# Side-chain requirements of a minibinder against ribosomal protein eL31

## The starting interface

The starting design is a helical minibinder of 68 residues that lays its second and third helices against the large ribosomal subunit protein eL31 from Sulfolobaceae. Every complex described here is a computed model, and every binding outcome is predicted from such models rather than measured.

Target sequence: MKEKDNFEMVINFKRAFMGRRNQRTKRAIKMIRNIVQRHFGAEKVIIDPLLAKSITYNGRDKIVRKVRVAVKKIGEKTYLVRLALKSE

Starting design: HEAERRRLVRRFTRLSLKELIAFHDDFERDFQRLKNSGRPLSRAELEQHQVTNVAFVEAIRILVARQQ

Predicted structure:
Amino acid sequence: MKEKDNFEMVINFKRAFMGRRNQRTKRAIKMIRNIVQRHFGAEKVIIDPLLAKSITYNGRDKIVRKVRVAVKKIGEKTYLVRLALKSE
Amino acid sequence: HEAERRRLVRRFTRLSLKELIAFHDDFERDFQRLKNSGRPLSRAELEQHQVTNVAFVEAIRILVARQQ
């Protein structure tokens, strides 16, 4: 409750699969950015490169269907997005 | 790559968090312009960009933790 600067959410990449195959990773990253901007009112969204790597499955053309991310407010309207640890 | 990453993190953590975030924005914008220039980037250029971005995120996490 008192730490409202760290949130988790699941992002479904269904829409990222609907275009050209070699653009799937770019679309997935754009989806993450857009969702965080819309959901949190973010002006700047920093995507952890390790998150970007984790959504790519066995090559650039294959992505996971969904991902759990951790979103942390690091400044005014600025958010860092990282791969969330799986819940136990 | 580890030595370069640690060197960059050390340099980045000397900045304020606001300065580092602003620099990261300019860095990404400059890299996007380079990609759009039509000149293919070398493997070394791509690797340096990746290492720099990993260092940015690590430095951001360090600076945020210091503020708590």

On the binder's second helix, Ile21 rests against target Lys44, Ile74 and Thr78, His24 meets target Ile46, and Asp25 forms a salt bridge with target Lys44. On the third helix, Val54 covers target Pro49, while Val57 lies against target Asp48, Pro49 and Leu80. Further along, binder Ile60 contacts target Ile74, binder Arg61 sits beside target Arg82, and binder Val64 reaches target Lys72 and Ile74.

Each round makes one or two substitutions in the working design, meaning the best binder so far, and is judged against it.

## Around target Ile74 and Pro49

Round 1 introduces p.Ala22Glu on the second helix, where the alanine has no lasting contact with the target. Predicted binding is essentially unchanged, and the substitution is not kept. The glutamate finds no partner either, which probably explains why its charge is tolerated.

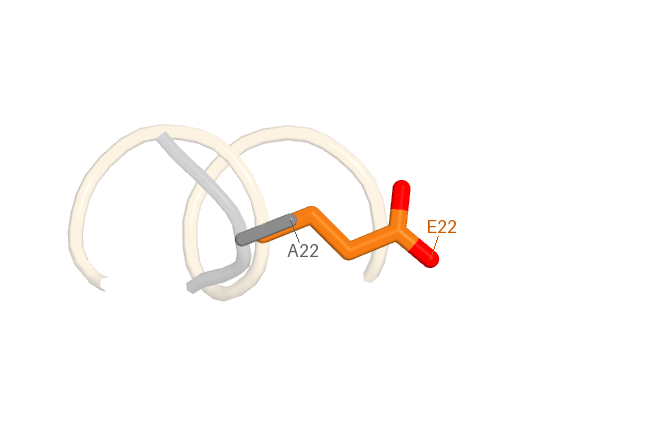
The p.Ala22Glu site, with the old side chain gray and the new one orange; target residues, blue in close-ups, are too distant to appear here. The close-ups each come from a single predicted structure, whose polar contacts are dashed; some don't hold up in repeat predictions, and the text doesn't count them.

Round 2 combines p.Leu17Glu with p.Gln50Ile. Leu17, on the second helix, grazes target Ile74, and Gln50, on the third, brushes target Pro49 and Lys53. The pair is predicted to diminish binding greatly and is discarded. The variant cannot be placed reliably on the target. A carboxylate near the hydrophobic Ile74 may be costly, but the effects of the two substitutions cannot be separated.

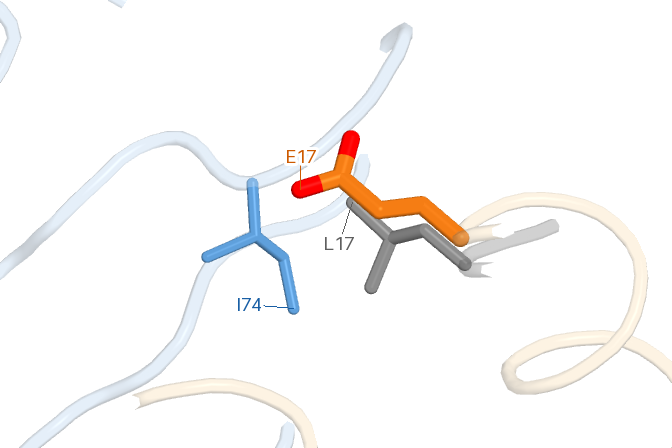
The p.Leu17Glu substitution beside target Ile74.

In round 3, p.Gln50Ser alone shortens the side chain that skims target Pro49 and Lys53. Predicted binding holds level, and Gln50 stays. Serine makes no persistent contact, suggesting that the glutamine's light touch contributes little.

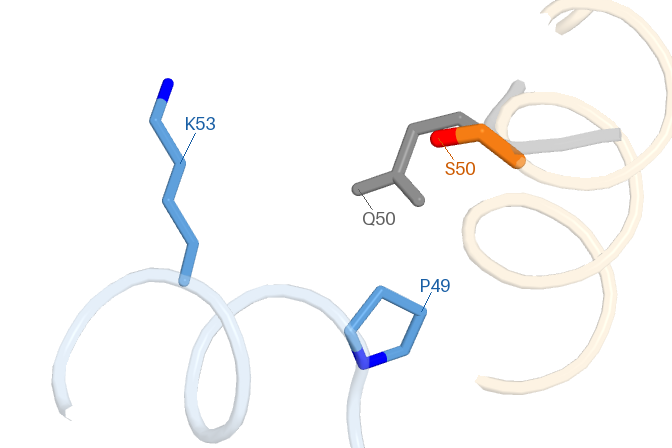
The p.Gln50Ser substitution with target Pro49 and Lys53.

Round 4 applies p.Val54Asn to the valine covering target Pro49. This is predicted to diminish binding, so valine is retained. No dependable binding arrangement emerges. The proline ring offers a nonpolar surface, which plausibly suits methyl groups better than an amide in need of hydrogen bonds.

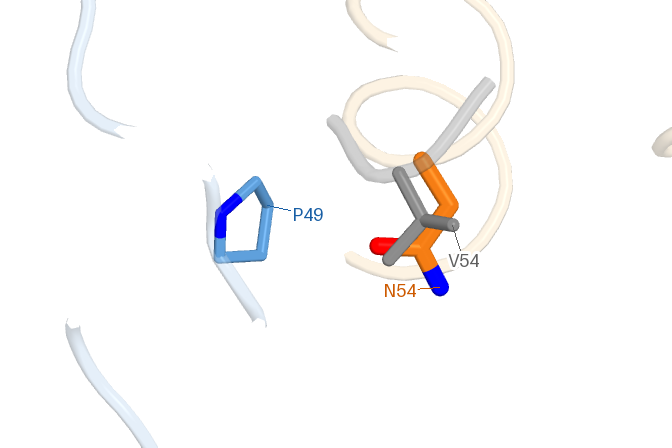
The p.Val54Asn substitution next to target Pro49.

Round 5 makes p.Leu17Tyr, replacing the leucine at the edge of target Ile74. Tyrosine is predicted to diminish binding sharply and is rejected. The binder's placement becomes uncertain. Although the leucine's contact is marginal, its site may lack room for a ring, or it may support the binder's own helical packing.

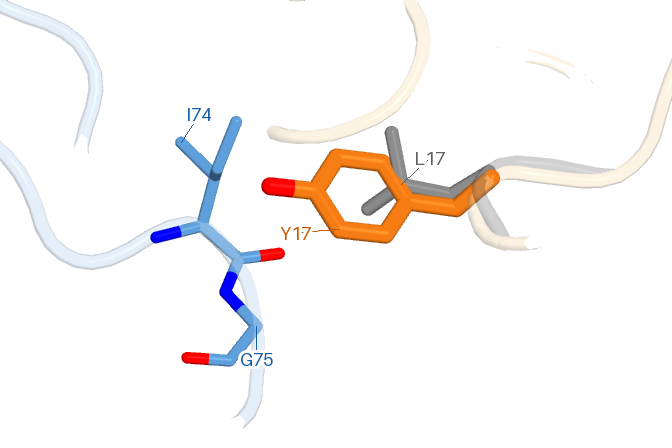
The p.Leu17Tyr variant laid onto the earlier design's pose, with target Ile74 and Gly75.

Round 6 pairs p.Leu17Phe, again near target Ile74, with p.Val64Leu, where the valine rests on target Lys72 and Ile74. Together they are predicted to diminish binding severely, and neither is kept. The model gives no trustworthy complex. The result is consistent with position 17 disfavoring aromatic rings, though the longer side chain at position 64 could also contribute.

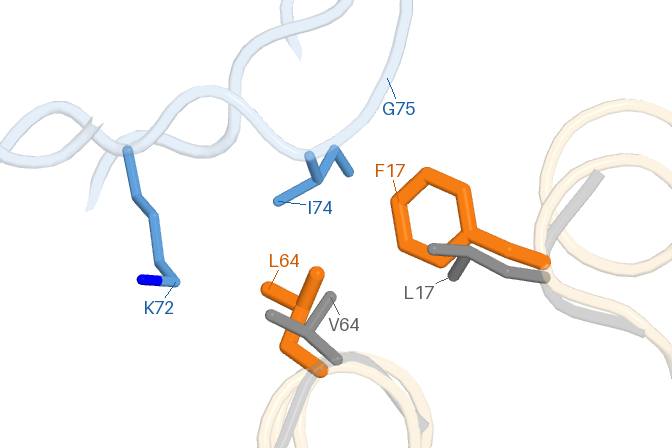
The p.Val64Leu and p.Leu17Phe variant overlaid on the earlier pose, with target Lys72, Ile74 and Gly75.

## Target Arg82 and the binder's periphery

In round 7, p.Arg61Asp reverses the charge of the residue lying against the positive target Arg82. Binding is predicted to stay about the same, and the working design stands. Aspartate forms a salt bridge with Arg82, while binder Val57 loses its contact with target Pro49. These changes may offset each other, or an exposed ion pair may simply be worth little.

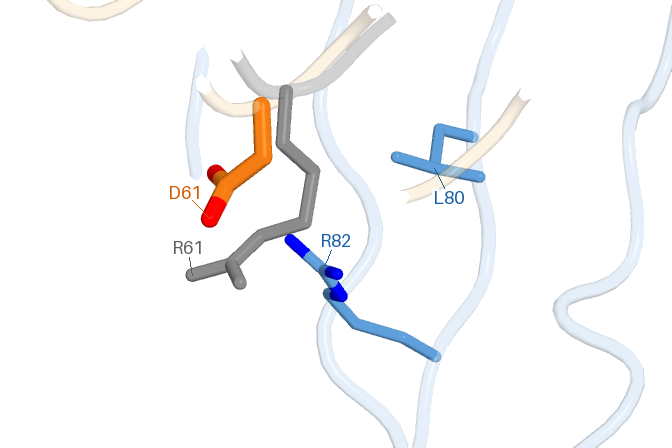
The p.Arg61Asp substitution with target Leu80 and Arg82.

Round 8 brings p.Leu15Met, in a loop, and p.Phe23Lys, on the second helix. Neither original residue consistently touches the target. The combination is predicted to boost binding and becomes the working design. The new side chains also stay clear of the target, but binder Asn53 now meets target Pro49. A small shift in how the helices sit is possible, although the contacts do not establish the cause or show which substitution matters.

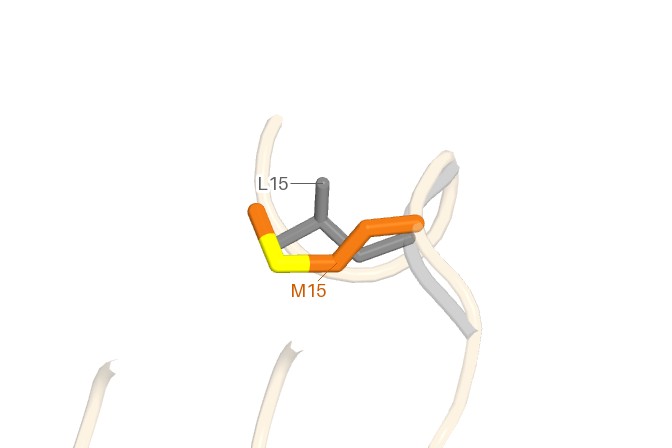
The p.Leu15Met site, with no target residue near enough to be drawn.

Round 9 joins p.Glu28Trp to p.Arg61Tyr. Glu28, on the second helix, only just reaches target Lys44, while Arg61 adjoins target Arg82. The pair is predicted to diminish binding greatly and is dropped. The model no longer settles on a reliable placement. Either ring might crowd the target's strands, but neither is tested alone.

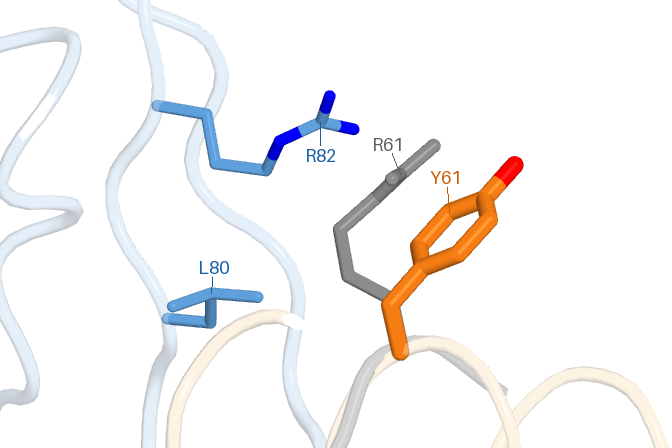
The p.Arg61Tyr substitution laid onto the earlier pose, with target Leu80 and Arg82.

## The target helix from Pro49 to Lys53

Round 10 makes p.Gln50Phe, replacing a glutamine that, in the working design, only grazes target Pro49. The substitution is predicted to boost binding greatly and is carried forward. Phenylalanine lies against target Pro49 and Lys53, and binder Val54 gains contact with target Leu50. The aromatic face probably buries the proline ring and the hydrocarbon stem of the lysine, surfaces that glutamine and serine leave largely unused.

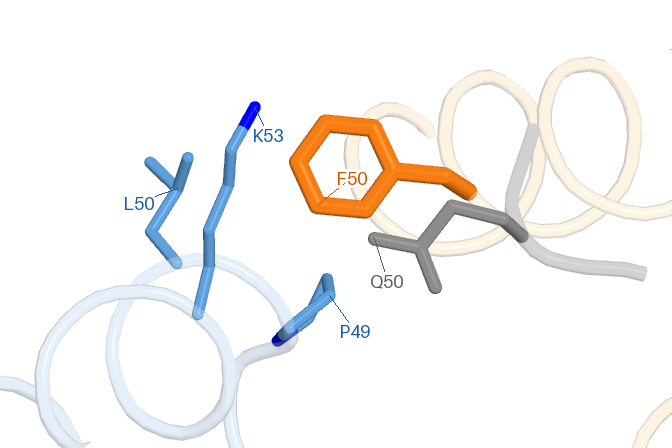
The p.Gln50Phe substitution with target Pro49, Leu50 and Lys53.

## The target strand at Lys44 and Ile46

Round 11 combines p.His24Met and p.Asp25Tyr, replacing the histidine on target Ile46 and the aspartate paired with target Lys44. They are predicted to diminish binding sharply and are set aside. Met24 and Tyr25 still touch the same respective partners, but the salt bridge is gone and binder Ile21 loses contact with Lys44. Tyrosine may displace the lysine, though a cost from losing the histidine cannot be excluded.

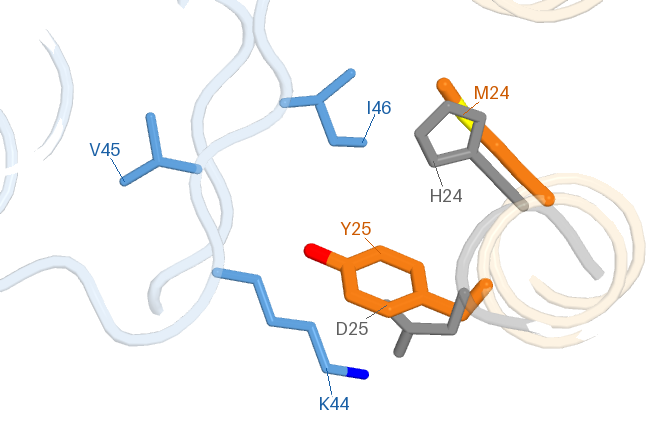
The p.Asp25Tyr and p.His24Met substitutions with target Lys44, Val45 and Ile46.

In round 12, p.Asp25Ala removes the carboxylate that pairs with target Lys44. There is no appreciable change in predicted binding, and Asp25 remains. Alanine scarcely reaches the lysine, so the salt bridge appears dispensable, and its loss alone is unlikely to explain round 11.

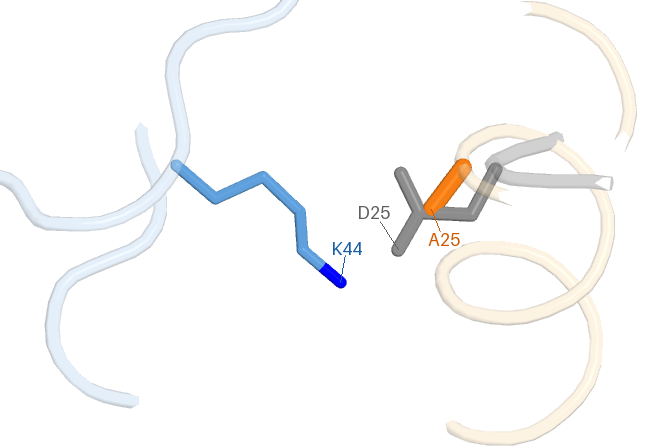
The p.Asp25Ala substitution beside target Lys44.

Round 13 exchanges the same partner of target Lys44 through p.Asp25Trp. Tryptophan is predicted to diminish binding severely and is not adopted. No well-defined complex results. Since alanine is tolerated, excess bulk is a likelier cause than the missing charge.

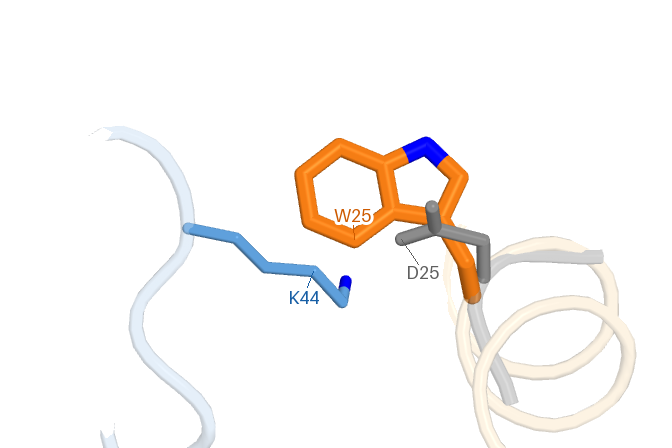
The p.Asp25Trp variant superposed on the earlier pose, with target Lys44.

Round 14 couples p.Asp25Ala with p.Arg61Met. Asp25 pairs with target Lys44, and Arg61 by now lies against target Leu80 as well as Arg82. Predicted binding is comparable, leaving the working design in place. Alanine again just brushes Lys44, while methionine contacts target Lys72, Leu80 and Arg82. Removing the like charge and extending the packing bring no evident net benefit.

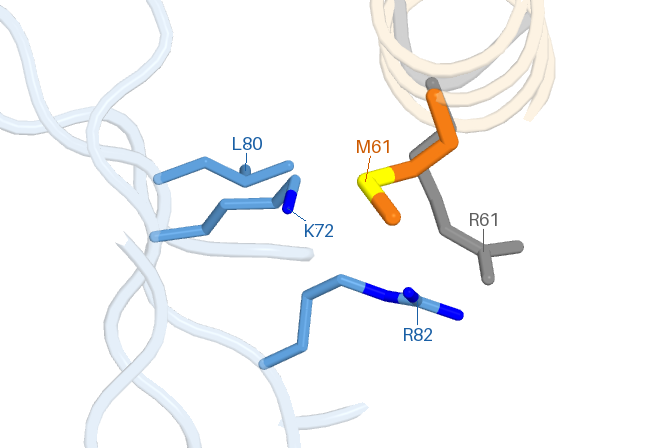
The p.Arg61Met substitution with target Lys72, Leu80 and Arg82.

Round 15 alters the same neighbors of target Lys44 and Arg82 with p.Asp25Ser and p.Arg61Met. The predicted effect on binding is neutral, and neither is retained. Serine hydrogen-bonds to Lys44, binder Glu28 forms a salt bridge with that lysine, and methionine repeats its previous contacts. The flexible lysine seems able to exchange polar partners at little cost.

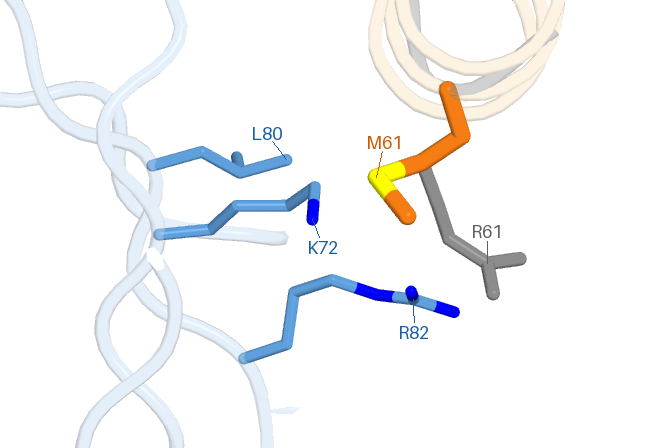
Target Lys72, Leu80 and Arg82 around the p.Arg61Met substitution.

Round 16 isolates p.Asp25Ser at the salt bridge to target Lys44. Binding is again predicted to hold steady, so the aspartate stays. Serine forms its hydrogen bond to the lysine, while binder Val54 loses touch with target Leu50. The result supports the inference that size matters more than charge at position 25.

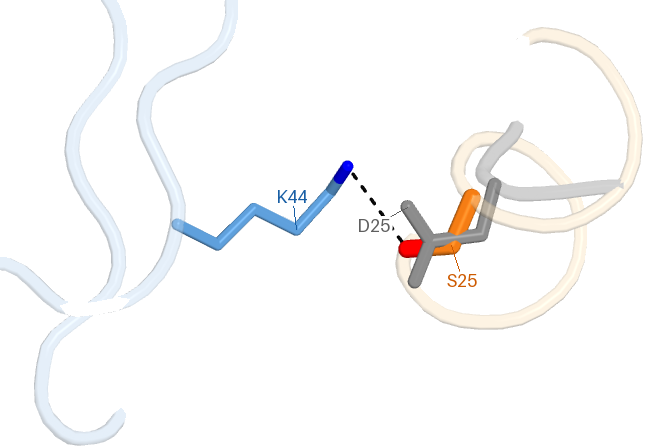
The p.Asp25Ser substitution next to target Lys44.

## The strand surface around target Leu80

Round 17 introduces p.Ile21Val and p.Val57Trp. Ile21 nestles among target Lys44, Ile74 and Thr78, and Val57 among target Asp48, Pro49 and Leu80. The pair is predicted to diminish binding greatly and is discarded. The binder's position is left unresolved. Valine may leave a gap at position 21, or tryptophan may overfill position 57, and both could apply.

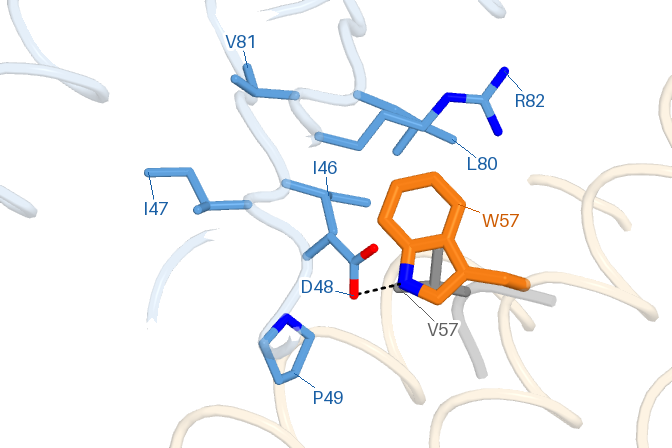
The p.Val57Trp substitution amid target residues including Ile46, Asp48, Pro49, Leu80 and Arg82.

In round 18, p.Leu34Ala changes a second-helix residue with no regular target partner, and p.Arg61Met replaces the arginine on target Leu80 and Arg82. Predicted binding is much as before, and the working design is unaltered. Ala34 remains out of contact, and methionine again adds target Lys72 to the arginine's partners, apparently to little effect.

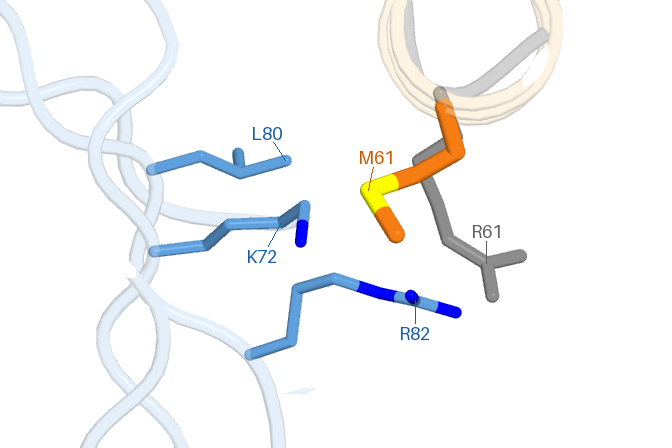
The p.Arg61Met site, showing target Lys72, Leu80 and Arg82.

Round 19 combines p.Gln32Glu, at a second-helix position off the interface, with p.Arg61Met beside target Leu80 and Arg82. The pair is predicted neither to boost nor to diminish binding appreciably and is not kept. Glu32 does not engage the target, and methionine once more spans target Lys72, Leu80 and Arg82. Its recurrence in neutral combinations suggests that methionine and arginine serve about equally here.

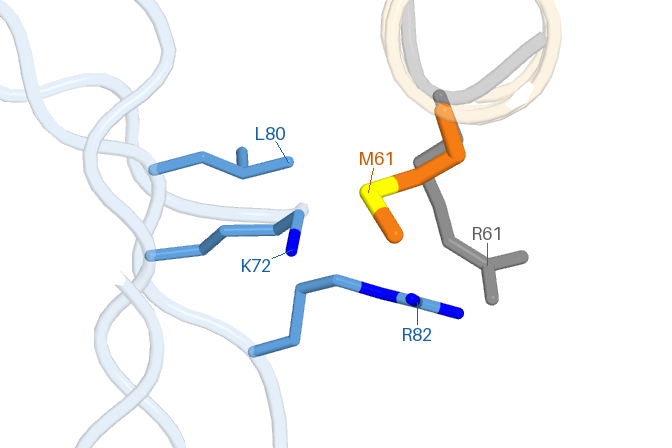
The p.Arg61Met substitution alongside target Lys72, Leu80 and Arg82.

## The interface as a whole

The best design is the one from round 10, carrying p.Leu15Met, p.Phe23Lys and p.Gln50Phe. Together these substitutions are predicted to boost binding greatly over the start, and the interface is modelled with confidence.

Final design: HEAERRRLVRRFTRMSLKELIAKHDDFERDFQRLKNSGRPLSRAELEQHFVTNVAFVEAIRILVARQQ

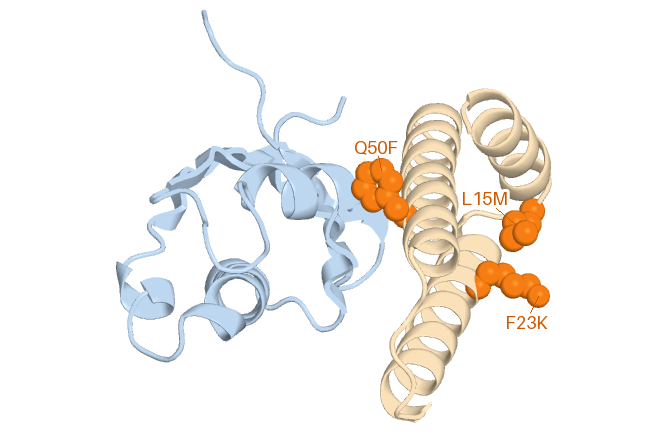
The whole final complex, with the target pale blue, the binder pale orange and the side chains that differ from the start as orange spheres.

The predictions favor nonpolar coverage of the target helix at Pro49, Leu50 and Lys53, supplied by phenylalanine at binder position 50 and valine at 54, with Asn53 alongside. Binder Ile21, Val57, Ile60 and Val64 provide aliphatic contacts around target Ile74 and Leu80, and binder His24 covers target Ile46, although none of these is varied alone. Met15 and Lys23 are favored as a pair, despite lying outside the binder's contact surface.

Charge pairing appears less important. Binder position 25 accepts aspartate, serine or alanine opposite target Lys44, and position 61 accepts arginine, aspartate or methionine opposite target Arg82. The predictions argue for keeping leucine at 17 and for avoiding a polar amide at 54 or a bulky ring at 25. Aromatic residues at 28, 57 and 61 also warrant caution, though that evidence comes only from paired substitutions.